# Fitting a minibinder to a bacterial toxin

This site on a bacterial toxin poses a mixed chemical problem. Aromatic and aliphatic side chains lie among charged ones on a helical surface, beside a strand that offers backbone hydrogen bonds. A binder must cover the greasy parts without leaving polar groups buried and unpaired.

Target sequence: MYKLSNLAAKDFEGIFEYTLVNFGIRKADEYTKNLHDVLEVISPNPLIGIECTEIAVGVRRHNHSKHAIFYRYRTDDIFVIRILHQQMEPLKHFYFE

Starting binder, a 63-residue minibinder: QEEEEEEFARLSSRLFEYIENVLSPDEKKKAIKKFKFFADKLDSKSKVVREVLRKLDKLLASA

All structures and binding effects here are computed, not measured. Each candidate carries mutations in the binder and is compared with the current lead, the best design so far.

## The strand edge and the two binding helices

Candidate 1 has glutamate in place of Lys41, a helix 2 residue that rests against target Tyr2 and Leu4 and shares a backbone hydrogen bond with the latter. Does this raise binding?

Result: It doesn't; predicted binding falls sharply, and no reliable bound structure emerges. Negative charge may be unwelcome here, though the contacts don't show why.

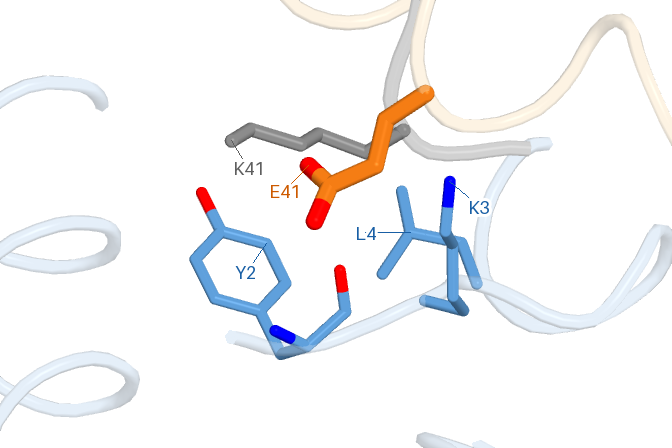
Glutamate (orange) in place of Lys41 (gray), overlaid on the earlier pose, with target Tyr2, Lys3 and Leu4 (blue). In every panel, a dashed line is a polar contact in that particular model; only those that persist from model to model count as bonds in the text.

Candidate 2 has methionine in place of Ser44, a loop residue that grazes target Asn6. How does it bind compared with the current lead?

Result: It is predicted to bind about equally and is not kept. Methionine also only brushes Asn6, suggesting that it adds little.

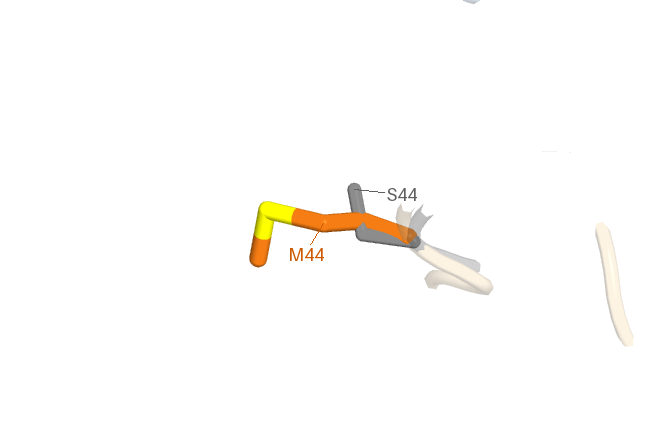
Methionine in place of Ser44, with no target residue near enough to draw.

Candidate 3 has asparagine in place of Phe8, which lies in helix 1 against target Ala9 and Glu13. What would you expect?

Result: Expect much weaker binding. The binder cannot be placed with confidence, plausibly because a small polar amide cannot replace the ring's broad packing surface.

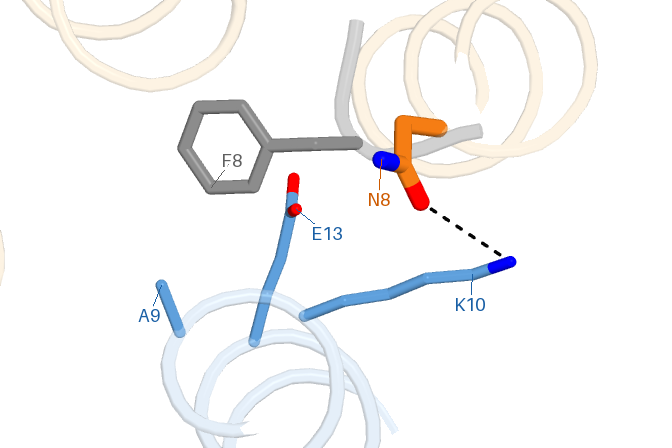
Asparagine in place of Phe8, with target Ala9, Lys10 and Glu13.

Candidate 4 has methionine in place of Glu27, which meets target Ile25 from helix 2. Would you regret ordering it?

Result: Probably; predicted binding gets far worse, with no dependable binding arrangement. The Ile25 contact alone doesn't explain this, since methionine ought to suit a greasy neighbour.

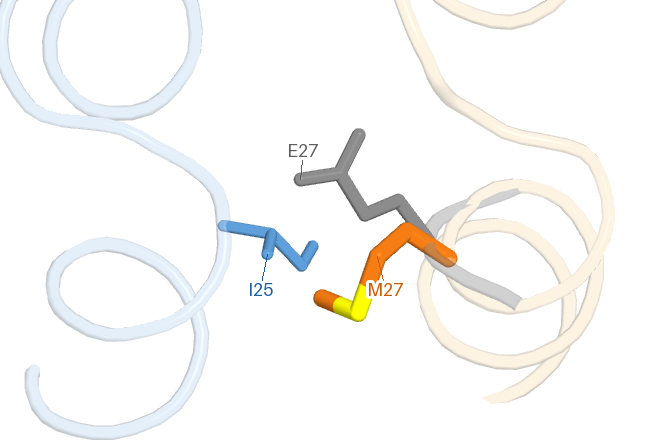
Methionine in place of Glu27, overlaid on the earlier pose, with target Ile25.

Candidate 5 has isoleucine in place of Lys34, a helix 2 residue that touches target Phe16 and Thr32 and forms a salt bridge with Asp29. Is it a stronger binder than the current lead, or a weaker one?

Result: A stronger one, as modelled, and it becomes the current lead. Isoleucine touches all three residues without the salt bridge. A branched hydrocarbon beside Phe16 seems worth more than the ion pair.

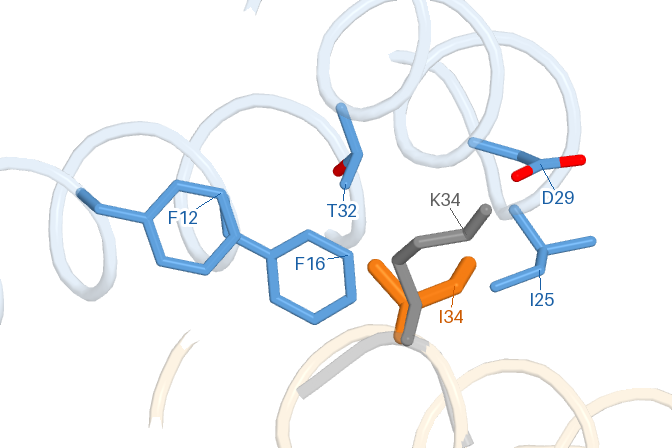
Isoleucine in place of Lys34, with target Phe16, Asp29 and Thr32.

## Along the target's first helix

Candidate 6 has leucine in place of Phe8, the ring against target Ala9 and Glu13. Does this raise binding?

Result: It doesn't; it lowers predicted binding. Leucine reaches target Ala9 and Lys10 but misses Glu13, so hydrophobicity probably replaces only part of what the ring supplies.

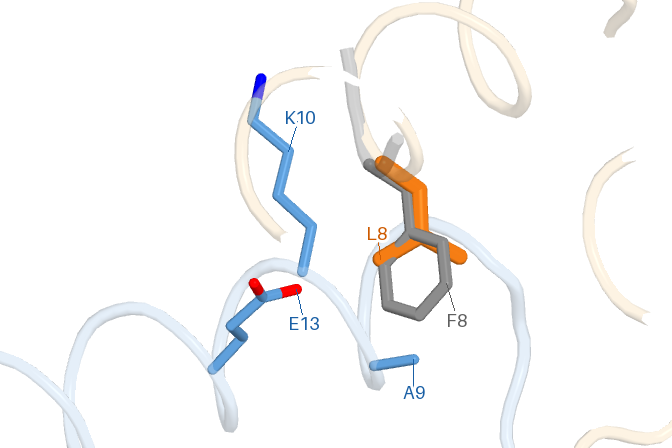
Leucine in place of Phe8, with target Ala9, Lys10 and Glu13.

Candidate 7 has leucine in place of Arg14, the helix 1 salt-bridge partner of target Glu17. How does it compare with the current lead?

Result: It is predicted to bind more weakly. Leucine makes no lasting target contact, and the lost charge pair is the likely cost.

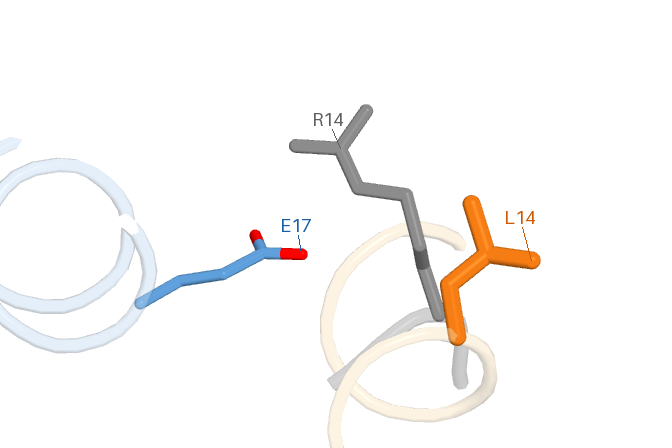
Leucine in place of Arg14, with target Glu17.

Candidate 8 has tyrosine in place of Glu27, next to target Ile25. What would you expect?

Result: Expect far weaker binding, with no trustworthy complex. Both uncharged replacements fare badly, so glutamate's charge may matter in a way its contacts don't reveal.

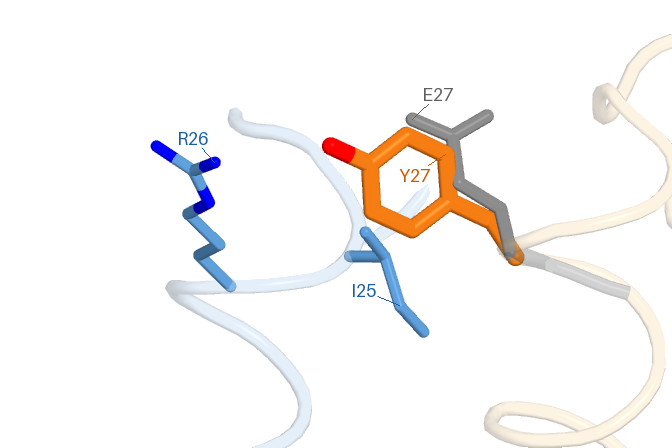
Tyrosine in place of Glu27, with target Ile25 and Arg26.

Candidate 9 has leucine in place of Phe8, alanine in place of Leu11, leucine in place of Ser13 and serine in place of Arg14, all in helix 1. Phe8 touches target Ala9 and Glu13, Leu11 touches target Glu13, Ser13 has no steady partner, and Arg14 pairs with target Glu17. Would you regret ordering it?

Result: Probably; computed binding gets worse. Leu8 meets target Asn6, Ala9 and Lys10, Ala11 only skims the surface, and positions 13 and 14 hold no contact. Binder Leu42 also loses target Ala9. The decline fits the single mutations at 8 and 14, but the blame cannot be apportioned.

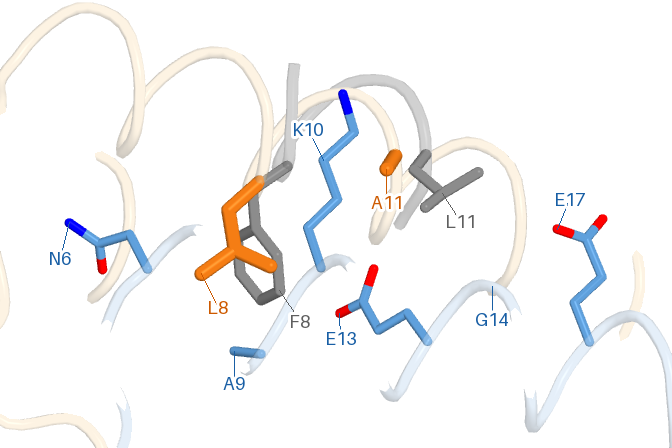
Leucine in place of Phe8 and alanine in place of Leu11, with target Asn6, Ala9, Lys10 and Glu13.

## The hydrophobic patch between the target's helices

Candidate 10 has isoleucine in place of Phe38, which reaches from helix 2 to target Leu4, Phe12, Thr32, Leu35, His36 and Leu39. Is it a stronger binder or a weaker one?

Result: A stronger one by prediction, and the new lead. Isoleucine settles against target Phe12, Glu13, Phe16 and Thr32, while binder Ser12 loses its backbone hydrogen bond to target Glu13. The smaller side chain may seat the helix better against the target's phenylalanines.

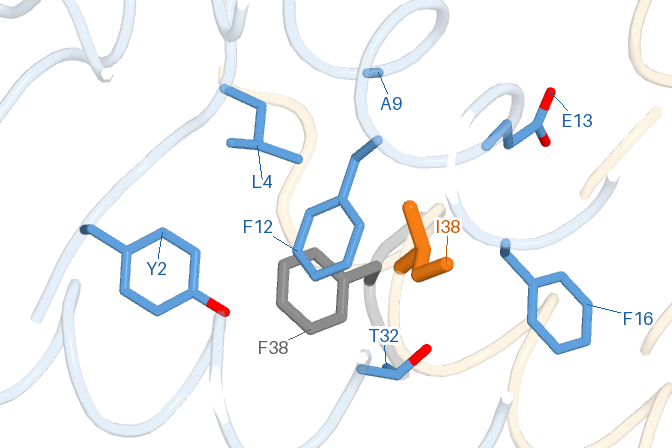
Isoleucine in place of Phe38, with target Phe12, Glu13, Phe16 and Thr32.

Candidate 11 has methionine in place of Ile34, which contacts target Phe16, Asp29 and Thr32. Does this raise binding?

Result: It doesn't; modelled binding drops. Methionine keeps Phe16 and Asp29 but trades Thr32 for target Ala28, and binder Ile38 loses Thr32 too. A compact branch apparently fits better than a long, flexible methionine or lysine.

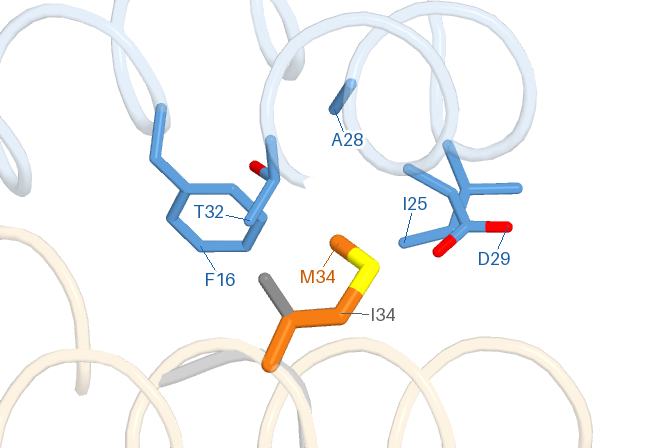
Methionine in place of Ile34, with target Phe16, Ala28, Asp29 and Thr32.

Candidate 12 has histidine in place of Ser12, phenylalanine in place of Ile38, valine in place of Asp43 and arginine in place of Ser44. Ser12 hydrogen-bonds to target Glu13, Ile38 covers the hydrophobic patch, and Ser44 grazes target Asn6. Asp43, in the loop, touches target Lys3 and Phe79, bonds to Leu4 backbone to backbone, and forms a salt bridge with Arg74. How does this candidate compare with the current lead?

Result: It is predicted to bind far more weakly, and its placement is uncertain. Losing the Asp43 salt bridge could contribute, but no mutation can be singled out.

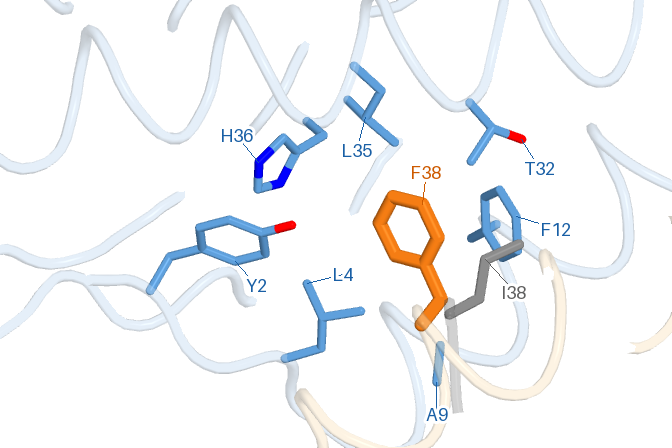
Phenylalanine in place of Ile38, with target Leu4, Phe12, Thr32 and His36.

## The binder's loop and the helices around it

Candidate 13 has valine in place of Leu42, a loop residue lying against target Ala9. What would you expect?

Result: Expect stronger binding; this becomes the current lead. Valine only brushes target Leu4, Asn6 and Ala9, but binder Leu11 gains target Gly14, and binder Glu7 shifts from target Lys10 to Leu7. Less bulk here may let helix 1 settle better.

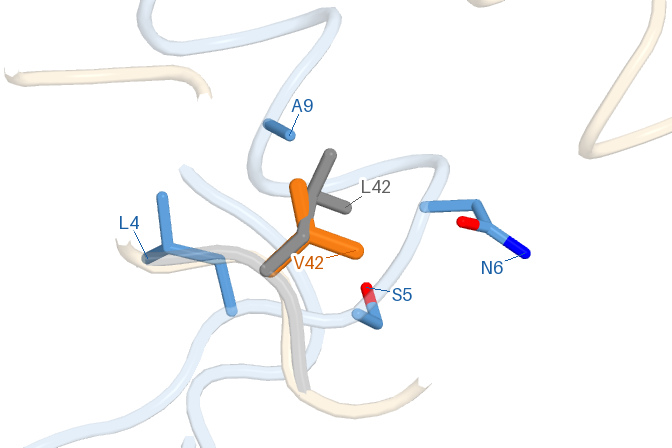
Valine in place of Leu42, with target Leu4, Asn6 and Ala9.

Candidate 14 has lysine in place of Arg14, which pairs with target Glu17. Would you regret ordering it?

Result: Probably; predicted binding gets much worse. Lysine scarcely reaches Glu17, the salt bridge disappears, and the recent contacts with target Leu7 and Gly14 are lost. Arginine's reach and forked tip seem to matter beyond its charge.

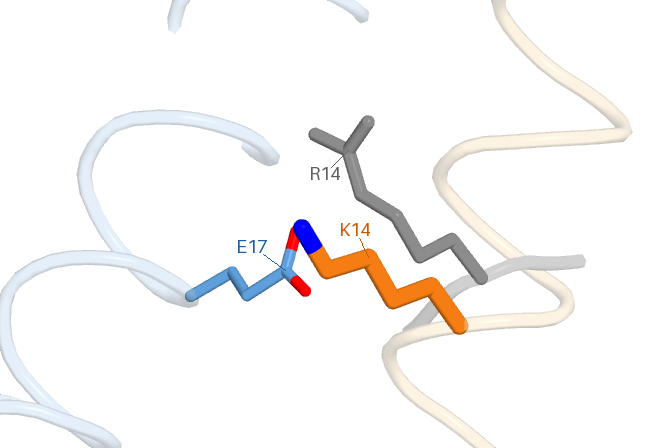
Lysine in place of Arg14, with target Glu17.

Candidate 15 has serine in place of Gln1, alanine in place of Glu4, valine in place of Phe35 and arginine in place of Lys41. Terminal Gln1 has no steady partner, Glu4 in helix 1 touches target Leu7, Phe35 in helix 2 touches target Glu13, and Lys41 lies along target Tyr2 and Leu4. Is it a stronger binder or a weaker one?

Result: A stronger one, as computed, and all four mutations carry forward. Ser1 grazes target Asn6 and Glu97, Ala4 adds target Glu97, and Arg41 preserves the strand contacts. Val35 meets target Phe16 as binder Ile38 leaves it. Removing an acid near Glu97 might help, but the credit belongs to the set.

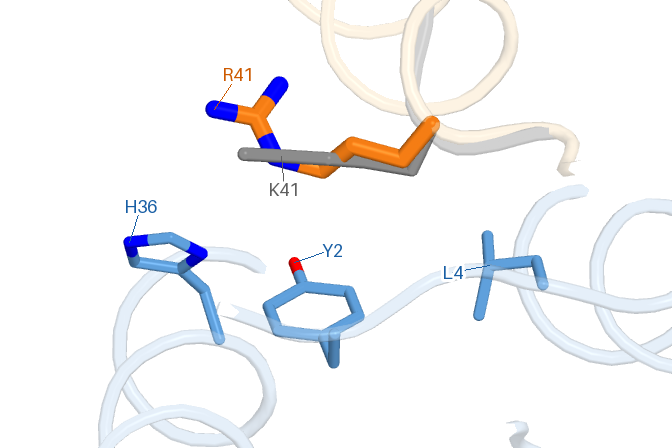
Arginine in place of Lys41, with target Tyr2, Leu4 and His36.

Candidate 16 has histidine in place of Arg41, which contacts target Tyr2 and Leu4. Does this raise binding?

Result: It doesn't; predicted binding is about flat, and arginine stays. Histidine retains the packing and the backbone hydrogen bond, so a full positive charge appears unnecessary.

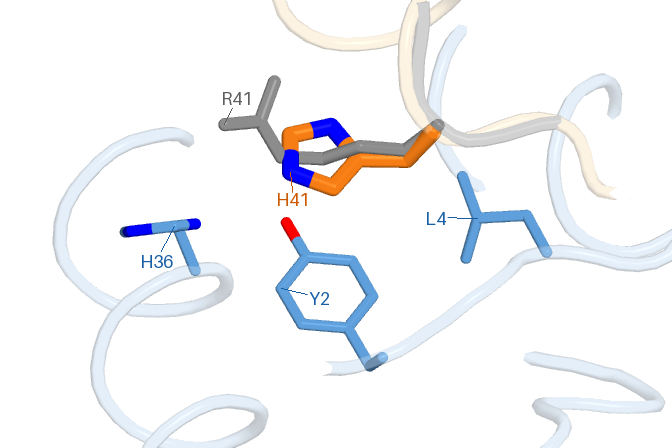
Histidine in place of Arg41, with target Tyr2, Leu4 and His36.

## Around target Ala9 and Glu13

Candidate 17 has glycine in place of Ala4, arginine in place of Glu5, tyrosine in place of Phe8 and lysine in place of Leu15, all in helix 1. Ala4 touches target Leu7 and Glu97, and Glu5 grazes target Asn6. Phe8 covers target Ala9, Lys10 and Glu13, while Leu15 meets target Phe16 and Glu17. How does it compare with the current lead?

Result: It is modelled to bind far more weakly. Tyr8 hydrogen-bonds to target Glu13, and Lys15 forms salt bridges with target Glu13 and Glu17. However, Gly4 loses contact, Arg5 gains none, and binder Lys45 approaches the like-charged target Lys3. Lost packing and repulsion may outweigh the new polar bonds, though no mutation is isolated.

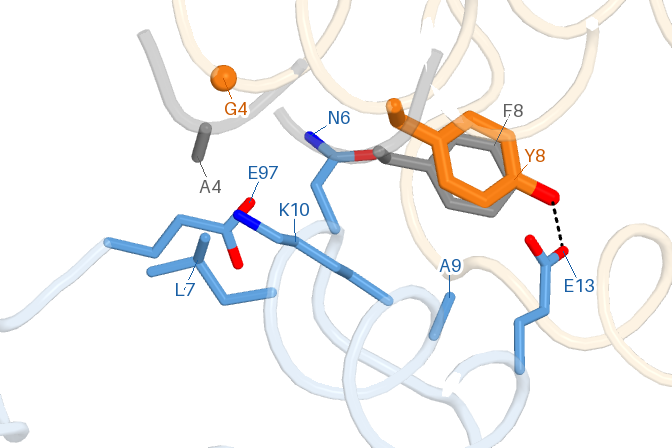
Tyrosine in place of Phe8 and glycine in place of Ala4, with target Leu7, Ala9, Glu13 and Glu97.

Candidate 18 has serine in place of Phe8, which spans target Ala9, Lys10 and Glu13. What would you expect?

Result: Expect much weaker binding. Serine just brushes Lys10, and binder Glu7 loses its salt bridge to that residue. Like asparagine, serine probably offers too little nonpolar surface.

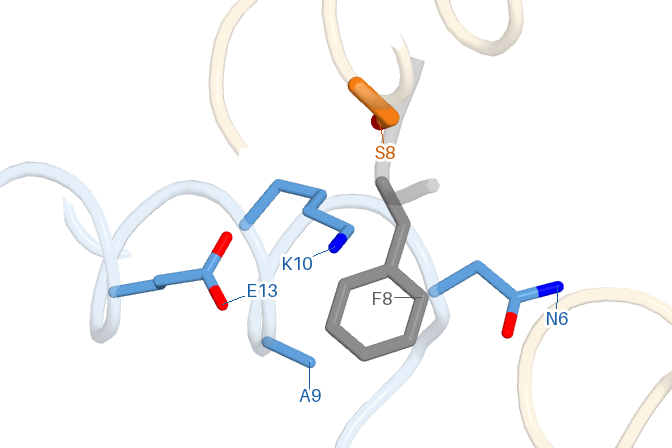
Serine in place of Phe8, with target Ala9, Lys10 and Glu13.

Candidate 19 has tyrosine in place of Val42, which lightly contacts target Leu4, Asn6 and Ala9. Would you regret ordering it?

Result: Probably; computed binding gets far worse. Tyrosine presses against target Leu4 and Ala9 and hydrogen-bonds to Glu13, but helix 1 loses contacts with target Leu7, Tyr95 and Glu97. Bulk here again seems to come at that helix's expense.

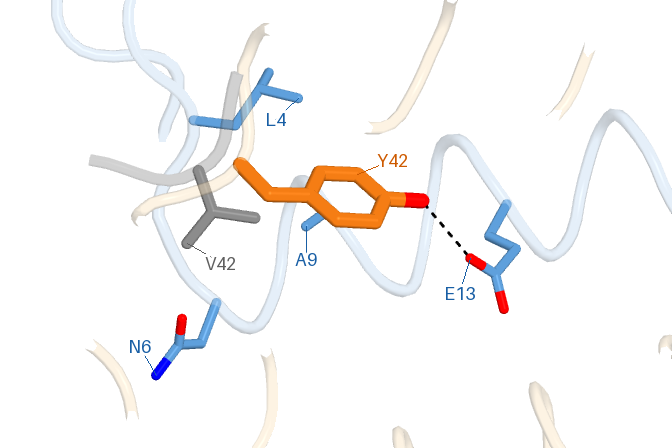
Tyrosine in place of Val42, with target Leu4, Ala9 and Glu13.

## The whole interface

Candidate 15 is the best design, predicted to bind far better than the start and with a confidently modelled interface. It carries Ser1, Ala4, Ile34, Val35, Ile38, Arg41 and Val42.

Final sequence: SEEAEEEFARLSSRLFEYIENVLSPDEKKKAIKIVKFIADRVDSKSKVVREVLRKLDKLLASA

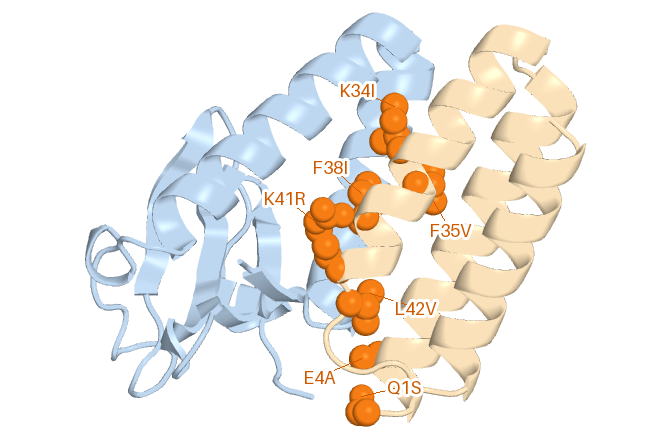
The final complex, with the target pale blue, the binder pale orange and side chains that differ from the start as orange spheres.

On helix 1, the predictions favor phenylalanine at 8 over target Ala9, Lys10 and Glu13, and arginine at 14 paired with target Glu17. On helix 2, they favor compact, branched hydrophobic residues at 34 and 38, against target Phe16 and Phe12 respectively, and retaining glutamate at 27. At the strand edge, position 41 accepts lysine, arginine or histidine, and 42 does best with small valine. Asp43, never mutated alone, looks worth keeping for its bonds to target Leu4 and Arg74.

The predictions disfavor smaller or polar residues at 8, lysine or leucine at 14, methionine or tyrosine at 27, long flexible chains at 34, glutamate at 41 and bulk at 42. They also argue against gaining polar bonds at the price of existing packing.